# Tuning a minibinder against a Spirosoma sorting-domain protein

The surface this binder covers is built mostly from β-strands. One strand offers an exposed edge for backbone pairing, a patch of aromatic and aliphatic side chains lies beside it, and loops and a short helix form the rim. The target is a T9SS type A sorting domain-containing protein from Spirosoma, and the sequence used may be just one domain of it.

Target sequence: VLSAGQRRVTFNPRYAGLNGTPVSFSVVNELVPTTNPGPYTLDLYTDNPIIGLRAVQSGVSASFSYGWLAACNPGARLGTGSEVPLRVTVLGNPVAGETVSVEVRGAEGQALSLSVIDALGHQVSEQSVGRAGVVERQTLRLGQTPAGVLLLRVSTSTQSQTLKLFKAE

Starting binder, 70 residues: GSSSSSRFMVAFLIYIDGEKVYPKGFFFGGNPSIEEQRELFEEVLEEFSEEQREFLREEFEEYIEFLENQ

Co-folded model of the target and the binder:
């Protein structure tokens, strides 16, 4: 039975290159991990703001996480007069440390998803904003990612922008 | 090496109350070359509907062009 305030999150992964090794799905802090490869329909509450999937094959693992709650923020549905193109500026590129600051315009009142992806499609960093300001500034943690080129993806429900990040050693 | 024998891809879409909210969703395990990433992507697309394929292909080509134009 669903509780008041739950949102229905549908997550539909597909796989290539697996040799029959099971995958593992979990929700941070609430669900017992499952080897069911999906699709998943989850009735999540605000105390479980992040979902994740981990695939392991022959000792090689890869995973992602996604902050679904920010996209559901009721304020994120107010697209009043903001049909302008999304504009993203990276502050401090090349990145000299473990964080990078990003400035976003054109998303006022909308949910934002910001992610940093490496050359293997691996998510290095993820941040969600429930309702962007006229100028939204966010700091992304890159951690111990090797030096090189990374892909910054900034998205609303209707637009996205992709930029290069250069992480210095 | 050991990493080259286990290469895989996961691709996905996420919906909240029926609305798509994650416009790009894929990642790789292992260290596939760009050519191997393309091969895995074409294989995984067979699991999606035509509308989903069009969307994912646009996302993947943008990503691959980024990698190739470094």
């Amino acid at each position: 039975v669903l509780s008041a305030g739950q949102r229905r999150v549908t997550f539909n992964p597909r796989y290539a290159g697996l040799n029959g090794t099971p995958v593992s799905f979990s929700v941070v802090n609430e669900l017992v991990p499952t080897t069911n490869p999906g699709p998943y329909t989850l009735d999540l509450y605000t105390d479980n703001p992040i979902i994740g999937l981990r695939a392991v094959q022959s000792g090689v693992s890869a995973s992602f996480s996604y902050g679904w709650l920010a996209a559901c923020n009721p304020g994120a549905r107010l697209g009043t007069g903001s049909e302008v193109p999304l504009r993203v500026t990276v502050l401090g590129n090349p990145v000299a440390g473990e964080t990078v600051s990003v400035e976003v315009r054109g998303a006022e009142g909308q949910a934002l998803s910001l992610s940093v992806i490496d050359a293997l499609g691996h998510q290095v960093s993820e941040q969600s904003v429930g309702r962007a300001g006229v100028v939204e500034r966010q700091t992304l943690r890159l951690g111990q990612t090797p030096a090189g080129v990374l892909l910054l993806r900034v998205s609303t429900s209707t637009q996205s922008q992709t930029l290069k990040l250069f992480k210095a050693e | 090496g050991s990493s080259s024998s286990s290469r895989f891809m996961v691709a996905f879409l996420i919906y909240i109350d029926g609305e798509k909210v994650y416009p790009k969703g894929f990642f790789f395990g292992g260290n596939p070359s760009i050519e191997e990433q393309r091969e895995l992507f074409e294989e995984v697309l067979e699991e999606f509907s035509e509308e989903q394929r069009e969307f994912l292909r646009e996302e993947f080509e943008e990503y691959i062009e980024f990698l190739e134009n470094q």

All structures and binding outcomes here are computed, with none measured in the lab.

In the starting model, the binder's first strand pairs with the target's backbone at T10, N12, R14 and A16. Its second strand lies over target A62 to F64, its first helix covers R14 to A16, and its second helix reaches toward A119, G121 and L151. Each candidate alters the baseline, meaning the best design so far. Substitutions always refer to the binder.

## 1. I14V+G25I

With I14V+G25I, the binder likely ranks above the starting design. On the first strand, I14 packs against target F11 and Y66, while the shorter valine keeps only Y66. On the second strand, G25 has no steady contact, but isoleucine reaches target F64 and Y66.

Covering those aromatic rings with a branched, strand-friendly side chain is a plausible source of the gain, and valine may make room for it. Neither substitution is tried alone, so they share the credit. Both enter the baseline.

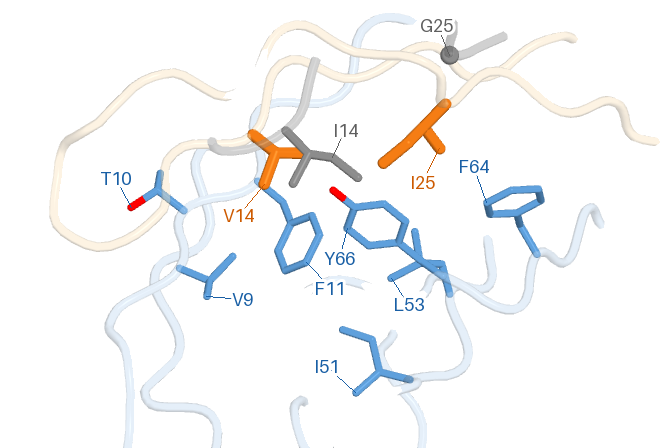
I14V+G25I near target F11, F64 and Y66, with old side chains in gray, new ones in orange and target residues in blue. These views use one predicted model apiece and draw its polar contacts as dashes; a bond that most other predictions lack is treated as absent in the text.

## 2. S6N

The binder with S6N is predicted to outbind the baseline. In the current baseline, this loop serine only rests against target V60. Asparagine keeps that contact and hydrogen bonds to both the backbone and side chain of target Q57.

An amide suits a glutamine partner, but serine makes these bonds in the starting model too, so they may not be the whole explanation. N6 is carried forward.

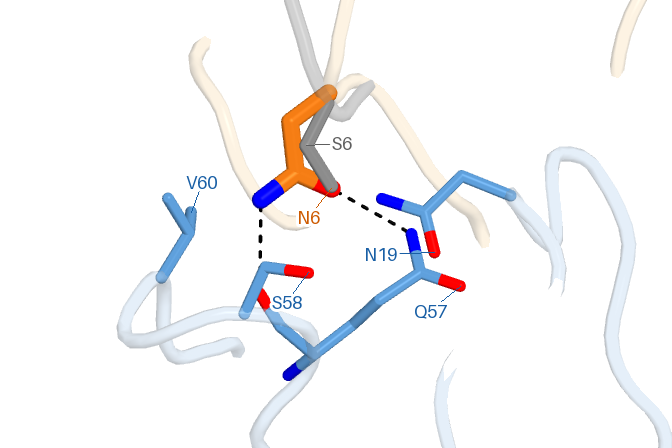
S6N beside target N19, Q57, S58 and V60.

## 3. L13R

L13R loosens predicted binding. On the first strand, L13 only grazes target T10, F11 and N12. With arginine, the position packs against N12 and forms a backbone hydrogen bond to it, but also puts a positive charge near target R14. Repulsion may outweigh the added contacts, even though binder E47 gains a salt bridge to R14. Leucine stays.

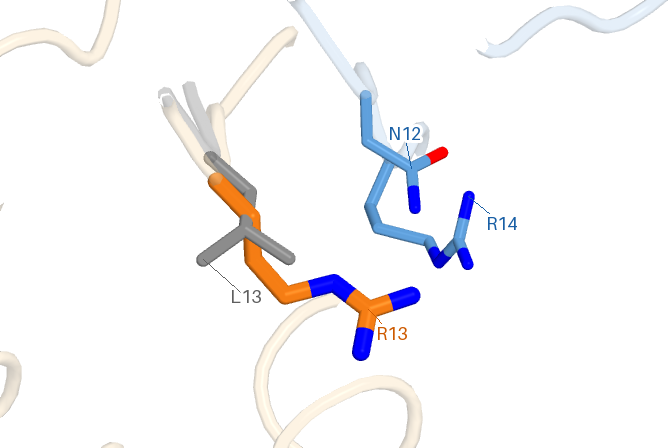
L13R next to target N12 and R14.

## 4. F8Y+F26T

With F8Y+F26T, the modelled hold on the target is far weaker. In the baseline, F8 on the first strand nestles among target G17, A55, Q57, V60 and A62, while F26 on the second has no steady target contact. The candidate cannot be placed reliably, so there are no new contacts to read.

A tyrosine hydroxyl could be awkward in that largely nonpolar site, or losing F26 could unsettle the binder's fold. The pair cannot separate these ideas, and both are dropped.

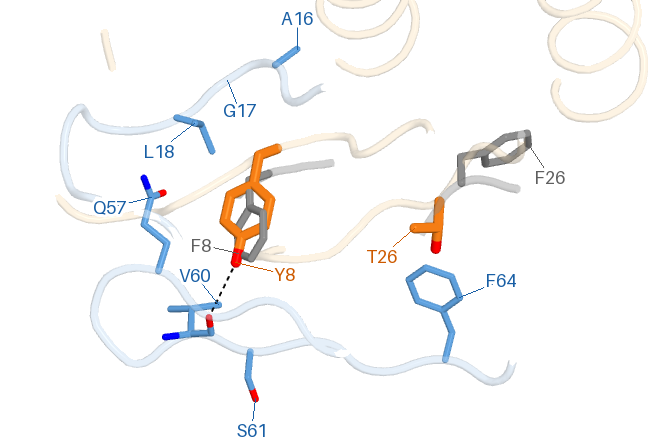
F8Y+F26T, with target residues including G17, Q57, V60 and F64.

## 5. F28M

F28M is a predicted setback. On the second strand, F28 only brushes target A62, and methionine makes similarly faint contact with S61, A62 and H122. A few contacts appear elsewhere, so the interface does not explain the loss. Perhaps an aromatic ring supports the binder's own structure better than a flexible chain. F28 remains.

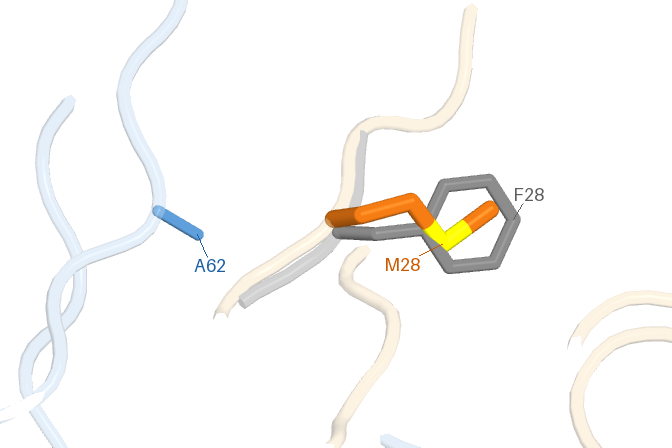
F28M near target A62.

## 6. I16V+V44W

With I16V+V44W, the binder likely ranks far below the baseline. At position 16 on the first strand, valine keeps isoleucine's contacts with target R7, V9 and C72. On the first helix, V44 packs against target R14, Y15 and A16. Tryptophan adds a hydrogen bond to the R14 backbone but loses A16, and binder F8 trades target G17 for L18.

The large ring may fit poorly where valine sits snugly, though I16V could also contribute. Neither is kept.

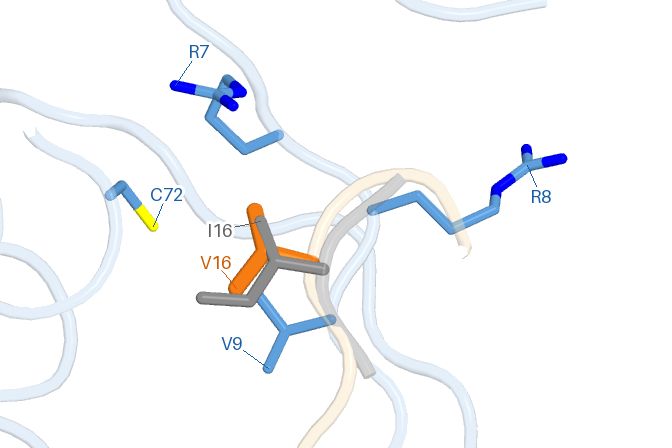
I16V beside target R7, V9 and C72.

## 7. E47S+E59M

The binder with E47S+E59M is expected to underperform the baseline. On the first helix, E47 packs against target R14. Serine retains that contact and adds a backbone hydrogen bond. Position 59, on the second helix, has no steady target contact as either glutamate or methionine.

Removing a negative charge near R14 may cost something, but the contacts show no clear cause and the two substitutions are not separated. Both glutamates stay.

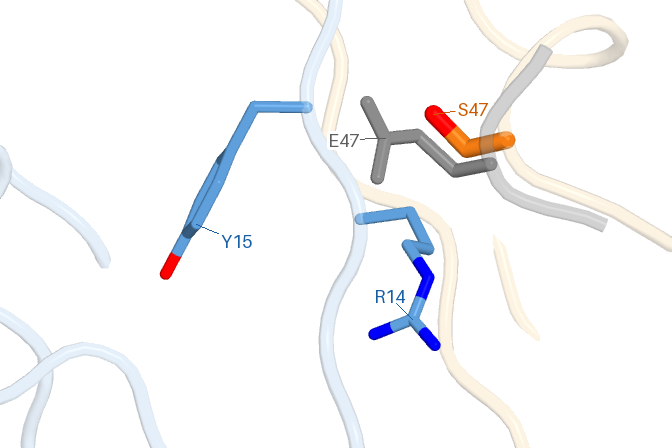
E47S beside target R14 and Y15.

## 8. V44A

V44A makes predicted binding much looser. Valine's packing against target R14, Y15 and A16 shrinks to a faint touch on A16, and a new salt bridge from binder E47 to R14 does not compensate.

This time position 44 changes alone, so the loss is its own. Alanine seems too small to fill the space between helix and target strand. Together with the tryptophan candidate, this suggests a site suited to a medium-sized hydrophobic group. V44 is retained.

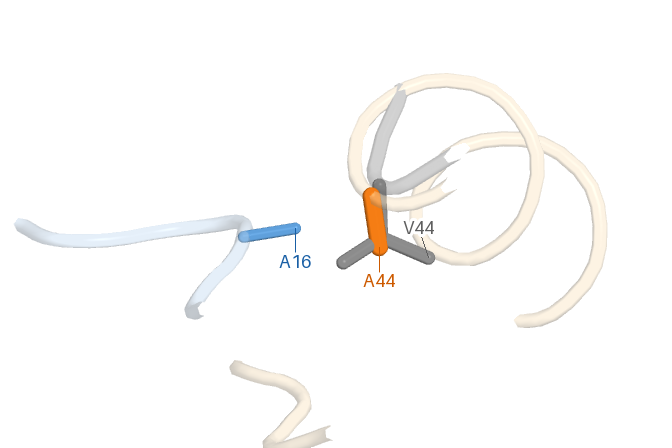
V44A facing target A16.

## 9. G29A

With G29A, the binder is predicted to hold the target less firmly. G29, on the second strand, skims target V60, S61 and A62. Alanine packs against A62, and binder F8 picks up target V56.

Extra contact need not mean a better fit. The strand may pass too close for a methyl group to sit comfortably, or it may need glycine's backbone freedom. Glycine stays.

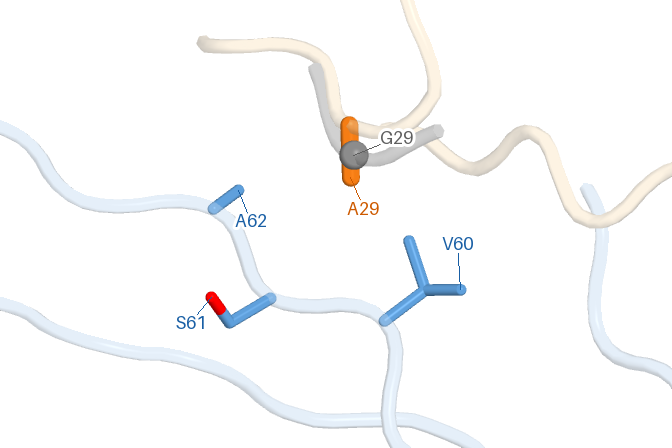
G29A against target V60, S61 and A62.

## 10. F66Q

F66Q comes out as a step back in predicted binding. Although F66 on the second helix touches the target in the starting model, it has no steady contact in the current baseline, and neither does glutamine. The contacts leave this loss unexplained, though a polar residue might weaken the helix's hydrophobic packing. F66 is kept.

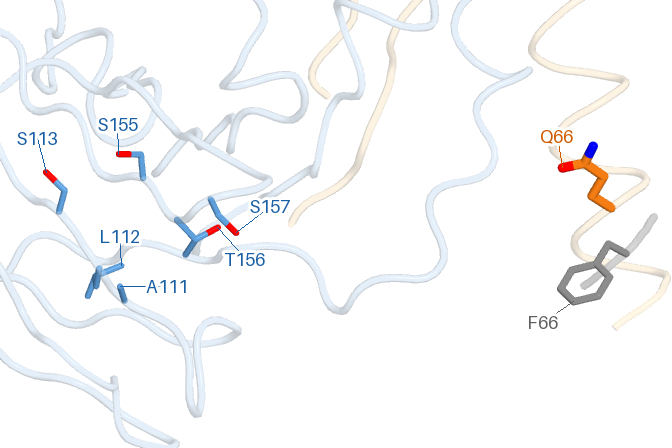
F66Q, with target A111 to S113 and S155 to S157.

## 11. F12N

With F12N, the binder likely ranks below the baseline. F12 extends from the first strand to pack against target L53, whereas asparagine contacts P13 instead. A small polar amide is probably a poor replacement for a ring reaching into this hydrophobic patch. The baseline is unchanged.

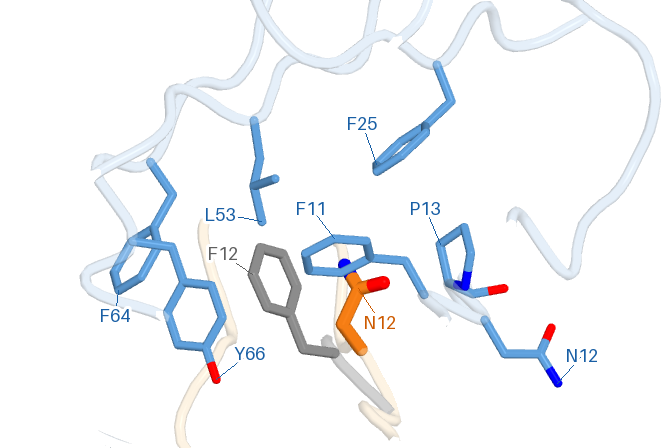
F12N among target F11, P13, L53, F64 and Y66.

## 12. G29I

The binder with G29I is predicted to fall far short of the baseline. Glycine's light touch on target V60 to A62 gives way to no steady contact, and the binder shifts. Its N6 loses a hydrogen bond to target Q57, while F8 leaves Q57 and V60 and meets L18.

Alanine hurts here and isoleucine hurts more, which suggests there is little room for any side chain. G29 remains.

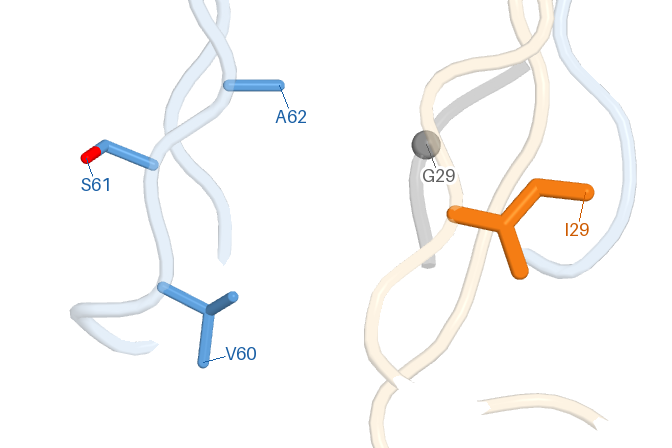
G29I near target V60, S61 and A62.

## 13. K24P

K24P tightens predicted binding. Neither lysine nor proline makes steady target contact from this loop position, just before the second strand. The pose shifts, however: binder N31 gains a hydrogen bond to target H122, Y63 packs against G121, and F66 against L151.

Proline restricts the backbone, so it may set the loop in a shape that seats distant parts of the binder better. P24 joins the baseline.

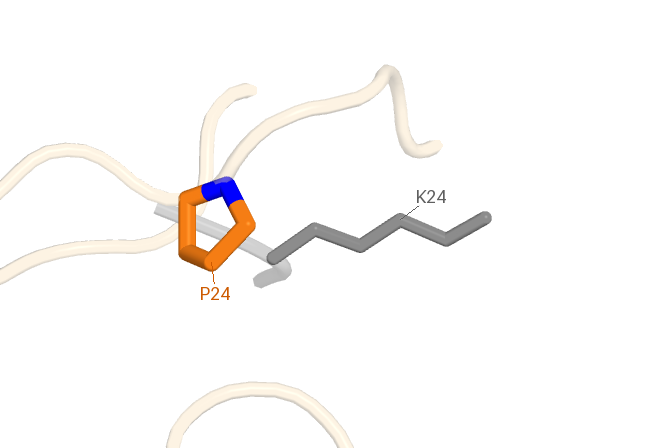
K24P, with no target residue close enough to be drawn.

## 14. F28Y

With F28Y, the modelled grip is about as firm as the baseline's. Both rings only graze target A62, and the hydroxyl adds no steady contact. Given the loss with methionine, the aromatic ring may be what matters here. With no gain, F28 stays.

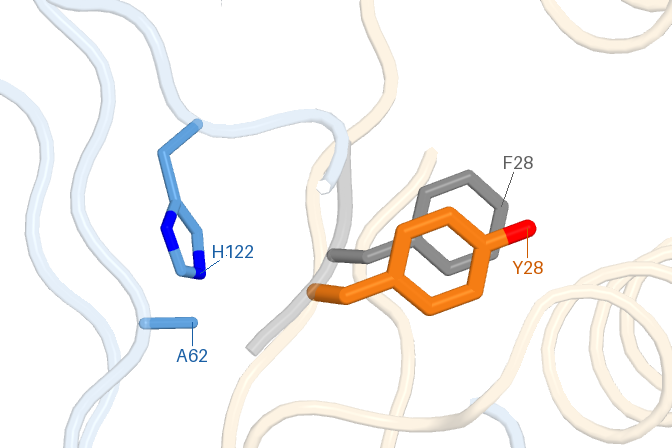
F28Y near target A62 and H122.

## 15. V14P

V14P is a large predicted setback. Proline still packs against target Y66, as valine does, but the binder loses the contacts with target H122, G121 and L151 that arrived with K24P.

Position 14 lies within the pairing strand. Proline lacks a backbone NH and fits poorly in most β-sheets, so it probably distorts the sheet and how the rest of the binder sits. V14 is retained.

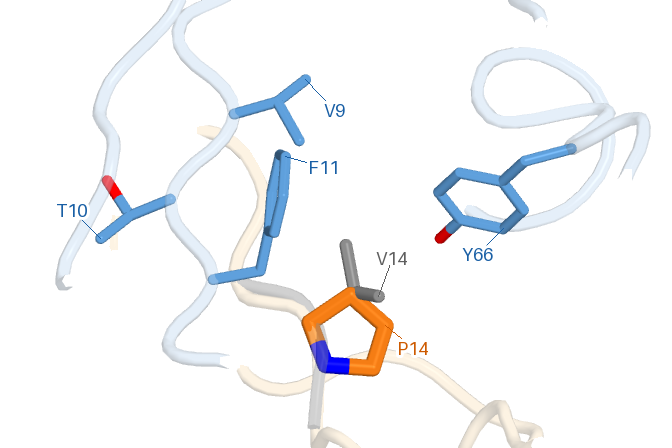
V14P beside target V9, T10, F11 and Y66.

## 16. N6T

With N6T, the binder likely ranks alongside the baseline. Threonine keeps the packing against target V60 but loses asparagine's hydrogen bonds to Q57. Those bonds therefore look dispensable in this design, and the contacts do not settle why asparagine beat serine earlier. N6 stays.

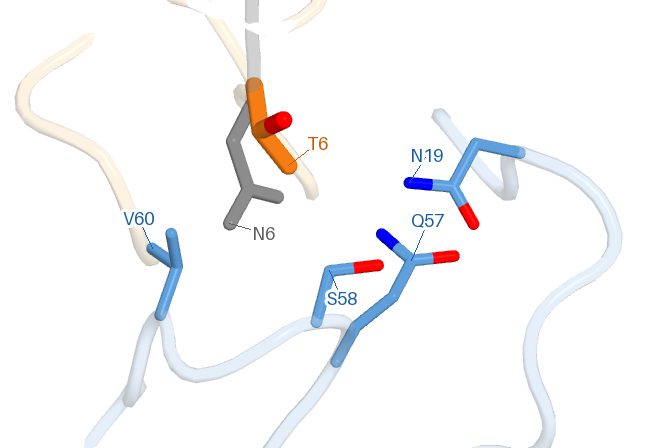
N6T beside target N19, Q57, S58 and V60.

## What this target wants from a binder

The best design carries S6N+I14V+K24P+G25I. It is predicted to bind far better than the start, with a confidently modelled interface.

Final binder: GSSSSNRFMVAFLVYIDGEKVYPPIFFFGGNPSIEEQRELFEEVLEEFSEEQREFLREEFEEYIEFLENQ

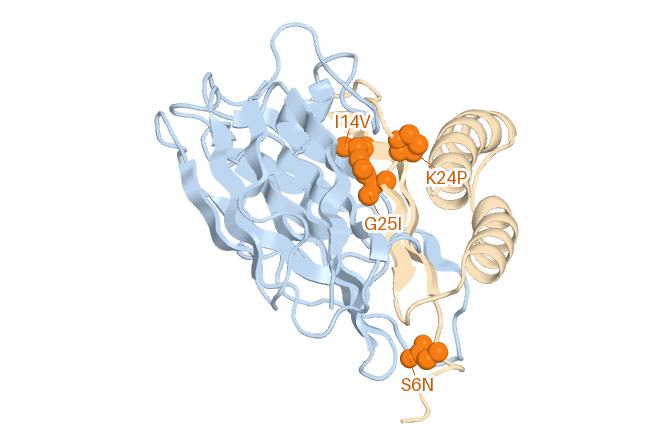
The final complex, with the target in pale blue, the binder in pale orange and side chains that differ from the start as orange spheres.

The predictions favor an intact first strand paired with the target's edge, with hydrophobic side chains covering the patch beside it. Binder F12 reaches target L53, the V14 and I25 combination covers Y66 and F64, and V44 supplies a medium-sized group against R14 to A16. Binder F8 and I16 also pack well, though each is changed only as part of a pair. F27 on target F64 and the D17 salt bridge to target R7 appear in both the starting and final models but go untested.

Positions with little direct contact matter too. The models favor proline at 24, glycine at 29, an aromatic ring at 28 and phenylalanine over glutamine at 66, while asparagine and threonine serve about equally at 6. They disfavor proline within the pairing strand, a positive charge at 13 near target R14, a small polar residue at 12, a shrunken side chain at 44 and added bulk at 29.